# A nanobody against the ferric uptake regulation protein

The target was the ferric uptake regulation protein: MASKLELICQAANIKMTPQRKVIAEVISNSSDHPDVEEIYKRANLIDPNISLATVYRTVSLLELHNLLKKLEIGDGKARYEANYSNARHHHHLIDVDSGEILEFADEELEQLKEKIAKKLGYELTDHRLELYGKKIKPE

The starting nanobody, numbered sequentially along the chain: QVQLQESGGGLVQPGGSLRLSCAASGSISGAFAVGWYRQAPGKQREPVAISFSGGETEYAEPVKGRFTISRDNAQNKVYLQMNSLKPEDTAVYYCWLDKDPSFRSSWGQGTQVTVSS

Folding the sequences together gives this model.
């Protein structure tokens, strides 16, 4: 069965070679925002002929076509997630101590952003929001 | 880490051309990729053109057919030829290099390109 990311790539007229299908499947099944090395490790277990260079080129191609979101966080390594056209908005909270990335979505936050823009006389067309924090320790 | 310095930006009229140059402080011939990103006001930085170590190139859809990336490995330089420029191309353009996927990317300081009448 084709992964969700593979289907989106096909709709965007990207040639889906057998190796690209494996890489897309790995990314589609990953919720931990893997970097290129982790994607390669997972893909290589499925198809040992997949090289790190192939993974890098595939990820870069998909980013160029706005089908992957490149996350530039804390440690300087780029991490990736699929950029689905119909996905709900979500944001990231970065643990400043561990580098862990937590996904969140909040409808009130989305409404507040639009409300603020309207109060300033603007229609909101784009945004970027990342939160940075530390775990709250028990007392 | 390789240092990168862009040049060649400026103000140009729609339909015009510019050639960006990026000088690297180290070898680019062994890098996994070199290329160009851009950041328009109020937007996230986005990839524009990438040249891979095997000689293949890829372009973002809005610039395909108008922009050409090239490199001079002997002089450690990367170029972006930008033709048929549009106001939408107005951005700070950054040279970028990945020597190895396990290392952090190298970024230049950026050069402003403004396309306006």
């Amino acid at each position: 069965m084709a992964s969700k990311l593979e289907l989106i790539c096909q709709a965007a007229n990207i040639k889906m070679t057998p190796q690209r299908k494996v890489i897309a499947e790995v990314i589609s099944n990953s919720s931990d925002h893997p970097d290129v090395e982790e994607i390669y490790k997972r893909a290589n277990l499925i198809d040992p002929n997949i090289s790190l260079a192939t993974v890098y080129r595939t990820v870069s191609l998909l980013e160029l076509h706005n089908l992957l979101k490149k996350l530039e966080i804390g440690d300087g390594k780029a991490r990736y997630e699929a950029n689905y056209s119909n996905a709900r908005h979500h944001h990231h909270l970065i643990d400043v101590d561990s580098g862990e990335i937590l996904e969140f979505a909040d409808e009130e936050l989305e409404q507040l952003k639009e409300k603020i823009a309207k109060k300033l006389g603007y229609e909101l067309t784009d945004h970027r929001l990342e939160l940075y924090g530390k775990k709250i320790k028990p007392e | 880490q390789v240092q990168l310095q862009e040049s060649g930006g400026g103000l140009v009229q729609p339909g015009g051309s510019l050639r960006l140059s990026c000088a690297a402080s180290g070898s680019i011939s062994g890098a996994f990729a070199v290329g160009w990103y851009r950041q328009a006001p109020g937007k996230q930085r986005e990839p524009v053109a990438i040249s891979f170590s095997g000689g293949e190139t890829e372009y973002a859809e809005p610039v395909k057919g108008r922009f050409t990336i090239s490199r001079d490995n002997a002089q450690n330089k990367v170029y972006l030829q930008m033709n048929s420029l549009k106001p939408e191309d107005t951005a700070v353009y950054y040279c970028w290099l990945d020597k190895d996927p396990s290392f952090r990317s190298s970024w230049g300081q950026g050069t402003q390109v403004t396309v306006s009448s």

All structures and outcomes here came from computational prediction, and none was confirmed by experiment.

## The CDR loops and the target's helices

The first mutant combined E56W and S105P. In the binder's CDR2, E56 had formed a salt bridge with target R57, while S105 in CDR3 had no steady partner. The calculation disfavored the pair, so the starting design remained the current lead. No reliable pose emerged. Tryptophan cannot replace a charge pairing, though proline's backbone constraint may also have mattered.

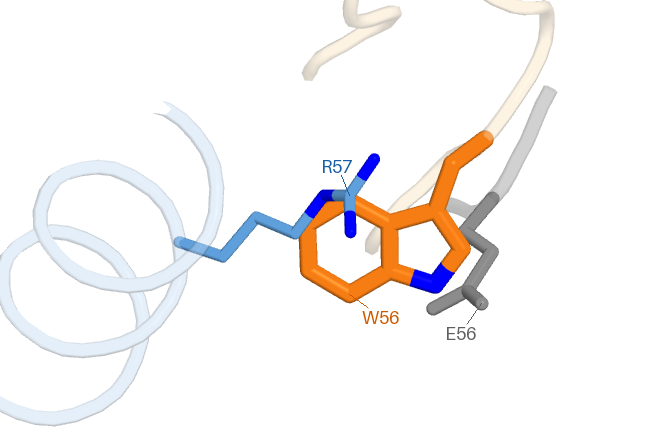
E56W beside target R57, with the old side chain in gray, the new one in orange and target residues in blue. Throughout, dashed lines are the polar contacts of just the one model drawn; the text goes by what most predictions agree on, which may be fewer bonds.

Next came F32G and S102K. Binder F32, in CDR1, had rested on target A53 and Y56, and S102 had hydrogen-bonded to target E37. This mutant came out behind, with its placement uncertain. Lysine might have paired with E37, but any benefit was probably outweighed by losing the aromatic ring.

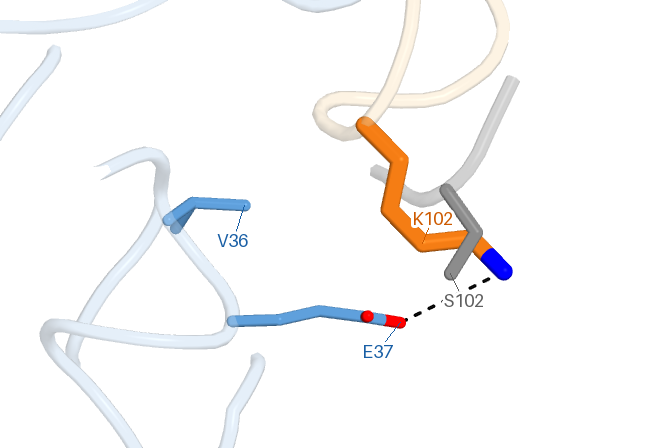
S102K with target V36 and E37.

F103S and S105R changed two CDR3 residues that lacked steady target contacts. The prediction favored this mutant, which became the current lead. S103 grazed target G76, and R105 lay near the like-charged target K70. Binder P47 and I50 lost their packing against target E63 and L64, respectively. These contacts did not explain the gain.

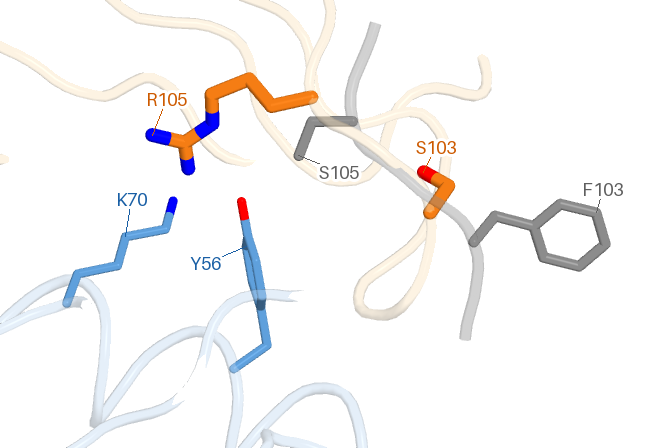
S105R and F103S with target Y56 and K70.

S103I and R105A then replaced the serine near target G76 and the arginine near K70. The mutant fell far behind and had no dependable pose. Removing a like-charge pairing was evidently not enough; the arginine may have been useful, or isoleucine may have suited the loop poorly.

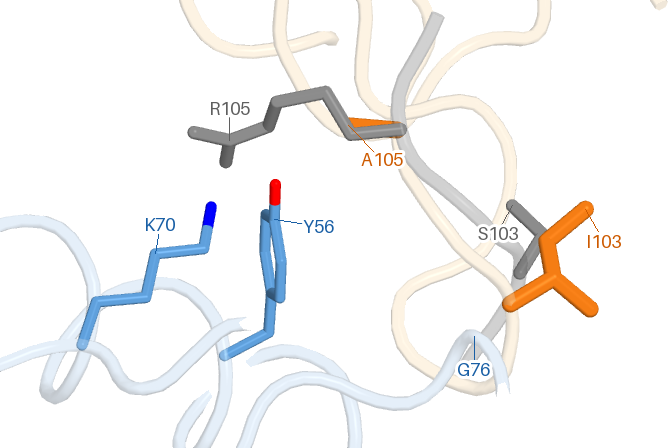
R105A and S103I with target Y56, K70 and G76.

## CDR2 and its neighbors

F52D was paired with R104Y. Binder F52 had lain across target Y56, R57 and S60, while R104 had touched target D75 and G76 and hydrogen-bonded to the D75 backbone. The calculation strongly disfavored the swaps and could not place the binder confidently. Aspartate offered a charge to complement R57, but probably too little surface to replace the ring.

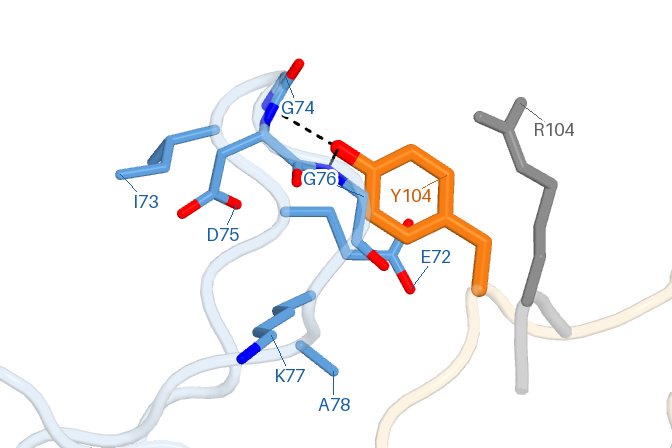
R104Y beside target residues E72 to A78.

Another mutant carried I50A and F52W, both in CDR2. I50 had packed against target S60, next to the patch covered by F52. It came out far behind, without a settled pose. Keeping an aromatic residue did not suffice: tryptophan may have been too bulky, or alanine may have left a gap.

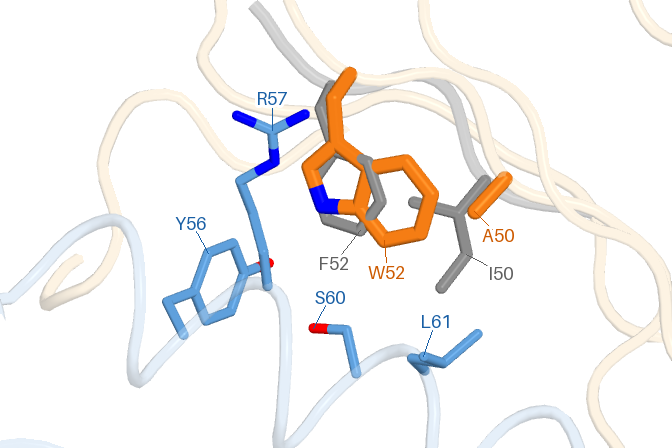
F52W and I50A with target Y56, R57, S60 and L61.

I50P and G54P put prolines where the binder had met target S60 and brushed R57. The calculation disfavored this mutant, and its binding mode was unresolved. Proline restricts the backbone and lacks an amide hydrogen, so either swap could have distorted CDR2.

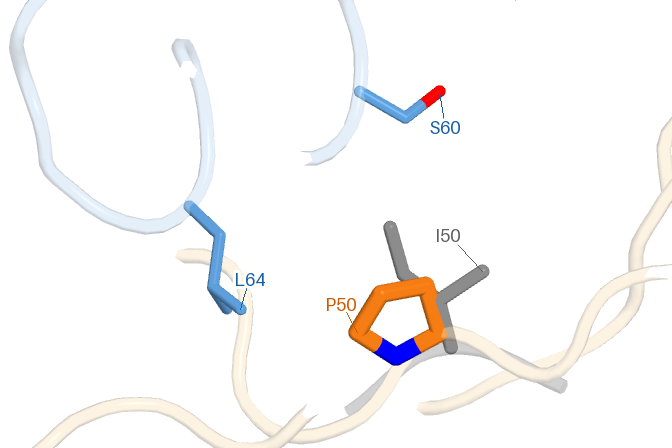
I50P with target S60 and L64.

F52V and S53G shortened the binder's ring over target Y56, R57 and S60 and removed a side chain that had just reached R57. The prediction put this mutant far behind and gave no trustworthy pose. Valine likely covered too little of the helix, while glycine may have loosened the loop.

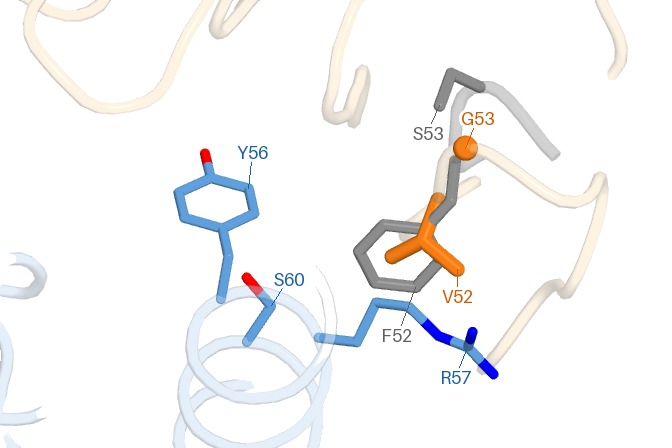
F52V and S53G with target Y56, R57 and S60.

## CDR3 and the flanking aromatics

S102G and R105P removed the binder's hydroxyl bonded to target E37 and its arginine near target K70. This combination was heavily disfavored, with no clear pose. Adding flexibility at one position and rigidity at another may have disturbed the shape of CDR3.

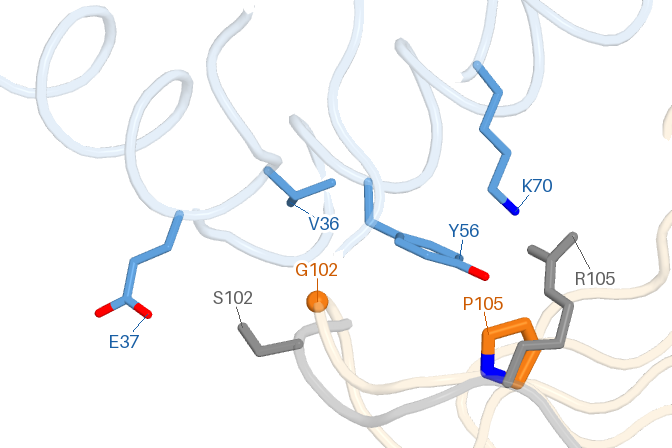
S102G and R105P with target V36, E37, Y56 and K70.

F52L and R105Y exchanged the ring on the target's Y56–S60 patch and the arginine beside K70. The mutant came out far behind, and the model could not settle its position. Leucine kept the hydrophobic character but lacked a flat face. That loss could not be separated from the loss of arginine.

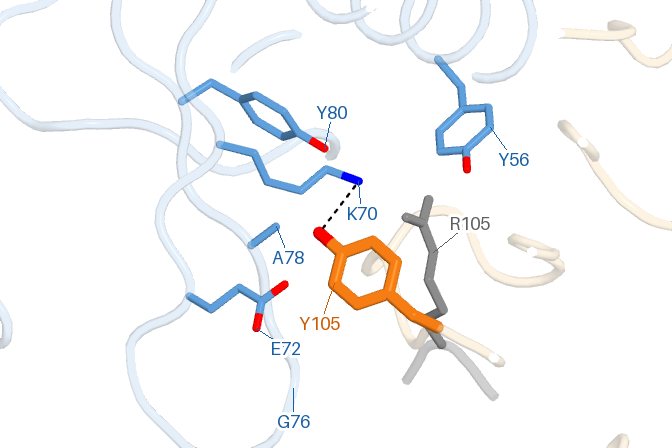
R105Y among target Y56, K70, E72, G76, A78 and Y80.

F32W enlarged the binder's ring on target A53 and Y56, while R104A trimmed the side chain lying against target D75 and G76. The calculation strongly favored this mutant, making it the current lead. W32 now also reached target L52, and A104 made a backbone-to-backbone hydrogen bond with G76. Binder S102 bonded likewise with target A78, and salt bridges joined binder D98 to target K70 and binder R105 to target E63. Binder I50 eased off target S60. The larger ring probably improved packing, and the smaller residue may have let CDR3 settle against the target's backbone, but neither swap was tested alone.

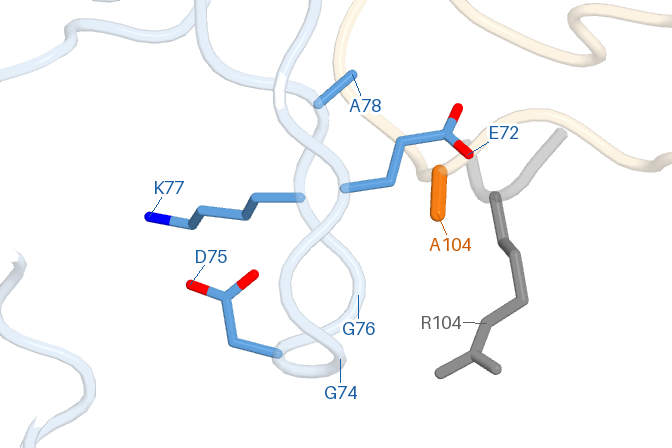
R104A beside target E72 and G74 to A78.

A104R and R105A moved the binder's arginine back one position. A104 had bonded with target G76; R105 had paired with target E63, packed against K70 and bonded through its backbone to E72. The mutant landed far behind, lacking a credible pose. The same net charge did not suffice, suggesting that the arginine's location mattered.

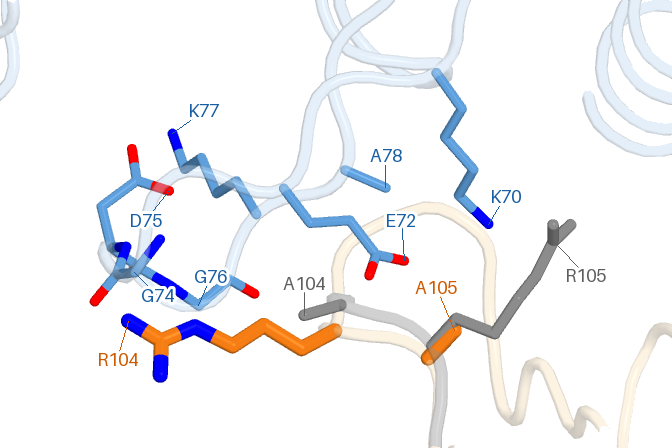
A104R and R105A, laid onto the earlier design's pose, with target K70, E72 and G74 to A78.

## The edges of the helical patch and the loop around G76

I50F and D100S altered a CDR2 residue that only skimmed target S60 and L64 and a CDR3 residue with no steady contact. The calculation disfavored the mutant. F50 packed against target S60, E63 and L64, and S100 still had no partner. The added packing did not explain the setback; aspartate may have helped shape CDR3.

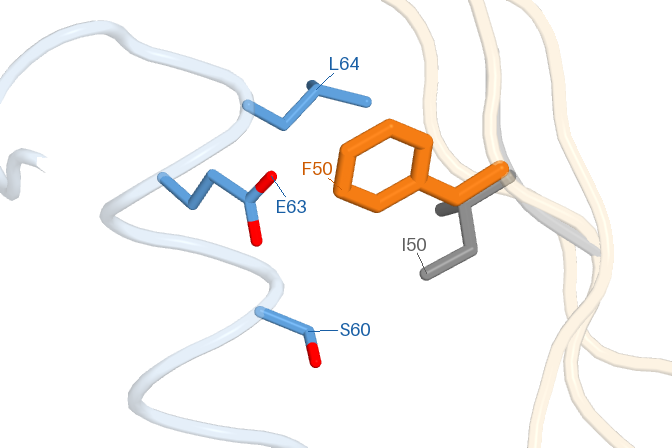
I50F with target S60, E63 and L64.

E58V and A104E replaced the binder's glutamate on target L61 and its alanine on G76. This mutant came out behind. V58 touched both L61 and L64, and binder I50 packed against target S60 and L64. E104 kept the backbone bond to G76 and added contacts with target E72, G74 and K77, but brought negative charge close to E72 and D75. Repulsion plausibly outweighed the extra contacts.

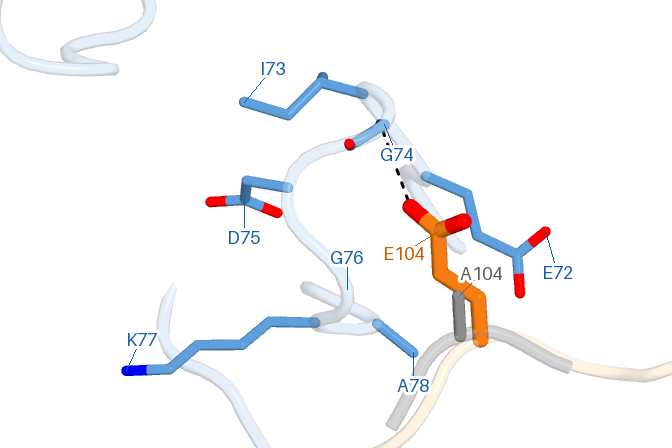
A104E beside target residues E72 to A78.

Y59T and A104N changed a CDR2 tyrosine that had lightly touched target L64 and H65, along with the alanine on G76. The mutant came out ahead and became the current lead. T59 only grazed L64. N104 retained the G76 backbone bond and packed against target E72, as did binder R105. A neutral amide may have added contact without glutamate's repulsion, although Y59T could have contributed.

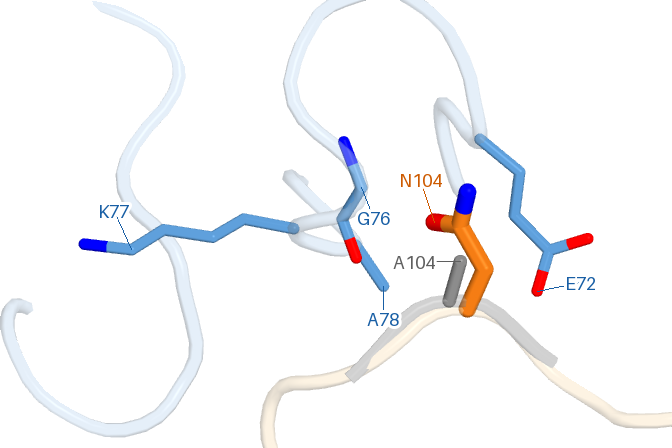
A104N with target E72, G76, K77 and A78.

P101I and R105W replaced the binder's proline on target L52 and Y56 and the arginine that engaged target E63, K70 and E72. The calculation strongly disfavored them. I101 additionally reached target V36, but W105 hardly touched K70. The salt bridges from binder 105 to E63 and from binder D98 to K70 both disappeared, as did packing by framework Y37 and P47 on target E63 and N66. New packing by binder I50 and S103 apparently could not make up for these losses.

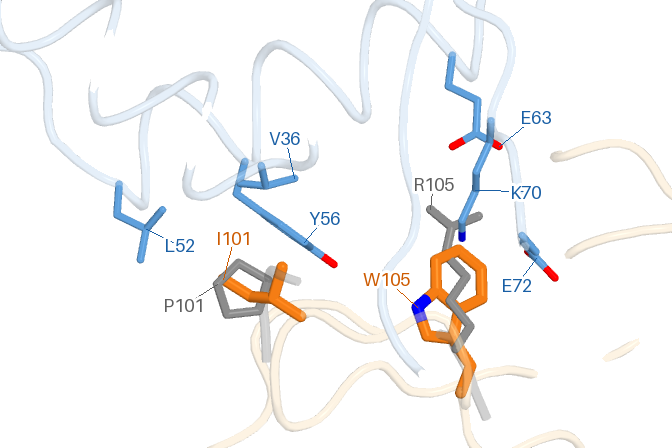
P101I and R105W with target V36, L52, Y56, E63, K70 and E72.

## The interface as a whole

The best design carried F32W, Y59T, F103S, R104N and S105R. It came out far ahead of the start, with a confidently predicted interface.

Its sequence was: QVQLQESGGGLVQPGGSLRLSCAASGSISGAWAVGWYRQAPGKQREPVAISFSGGETETAEPVKGRFTISRDNAQNKVYLQMNSLKPEDTAVYYCWLDKDPSSNRSWGQGTQVTVSS

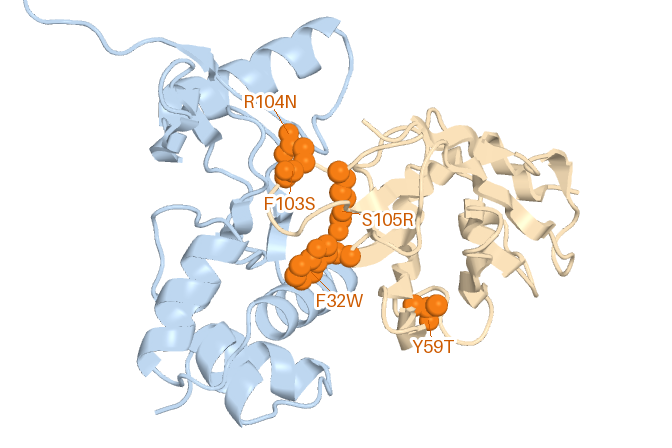
The whole final complex, with the target in pale blue, the binder in pale orange and side chains that differ from the start as orange spheres.

The predictions favored covering the target's helical surface around Y56 with rings: tryptophan at binder position 32, phenylalanine at 52 and proline at 101. Binder D98 hydrogen-bonded to that tyrosine. Around this core they favored complementary charges, with binder E56 against target R57, D98 against K70 and R105 against E63, which also accepted a hydrogen bond from framework Y37.

Along the target's loop, the calculation favored backbone hydrogen bonds from binder 102 and 104 to target A78 and G76, with a small or medium neutral residue at 104. It disfavored mutants that placed an acid near target E72 and D75, introduced prolines into CDR2 or CDR3, or replaced binder F52 or R105. Extra packing near target L64 brought no predicted advantage in the combinations tried. Because every swap came paired with another, these preferences remained inferences, best supported at 52 and 105, where several different replacements pointed the same way.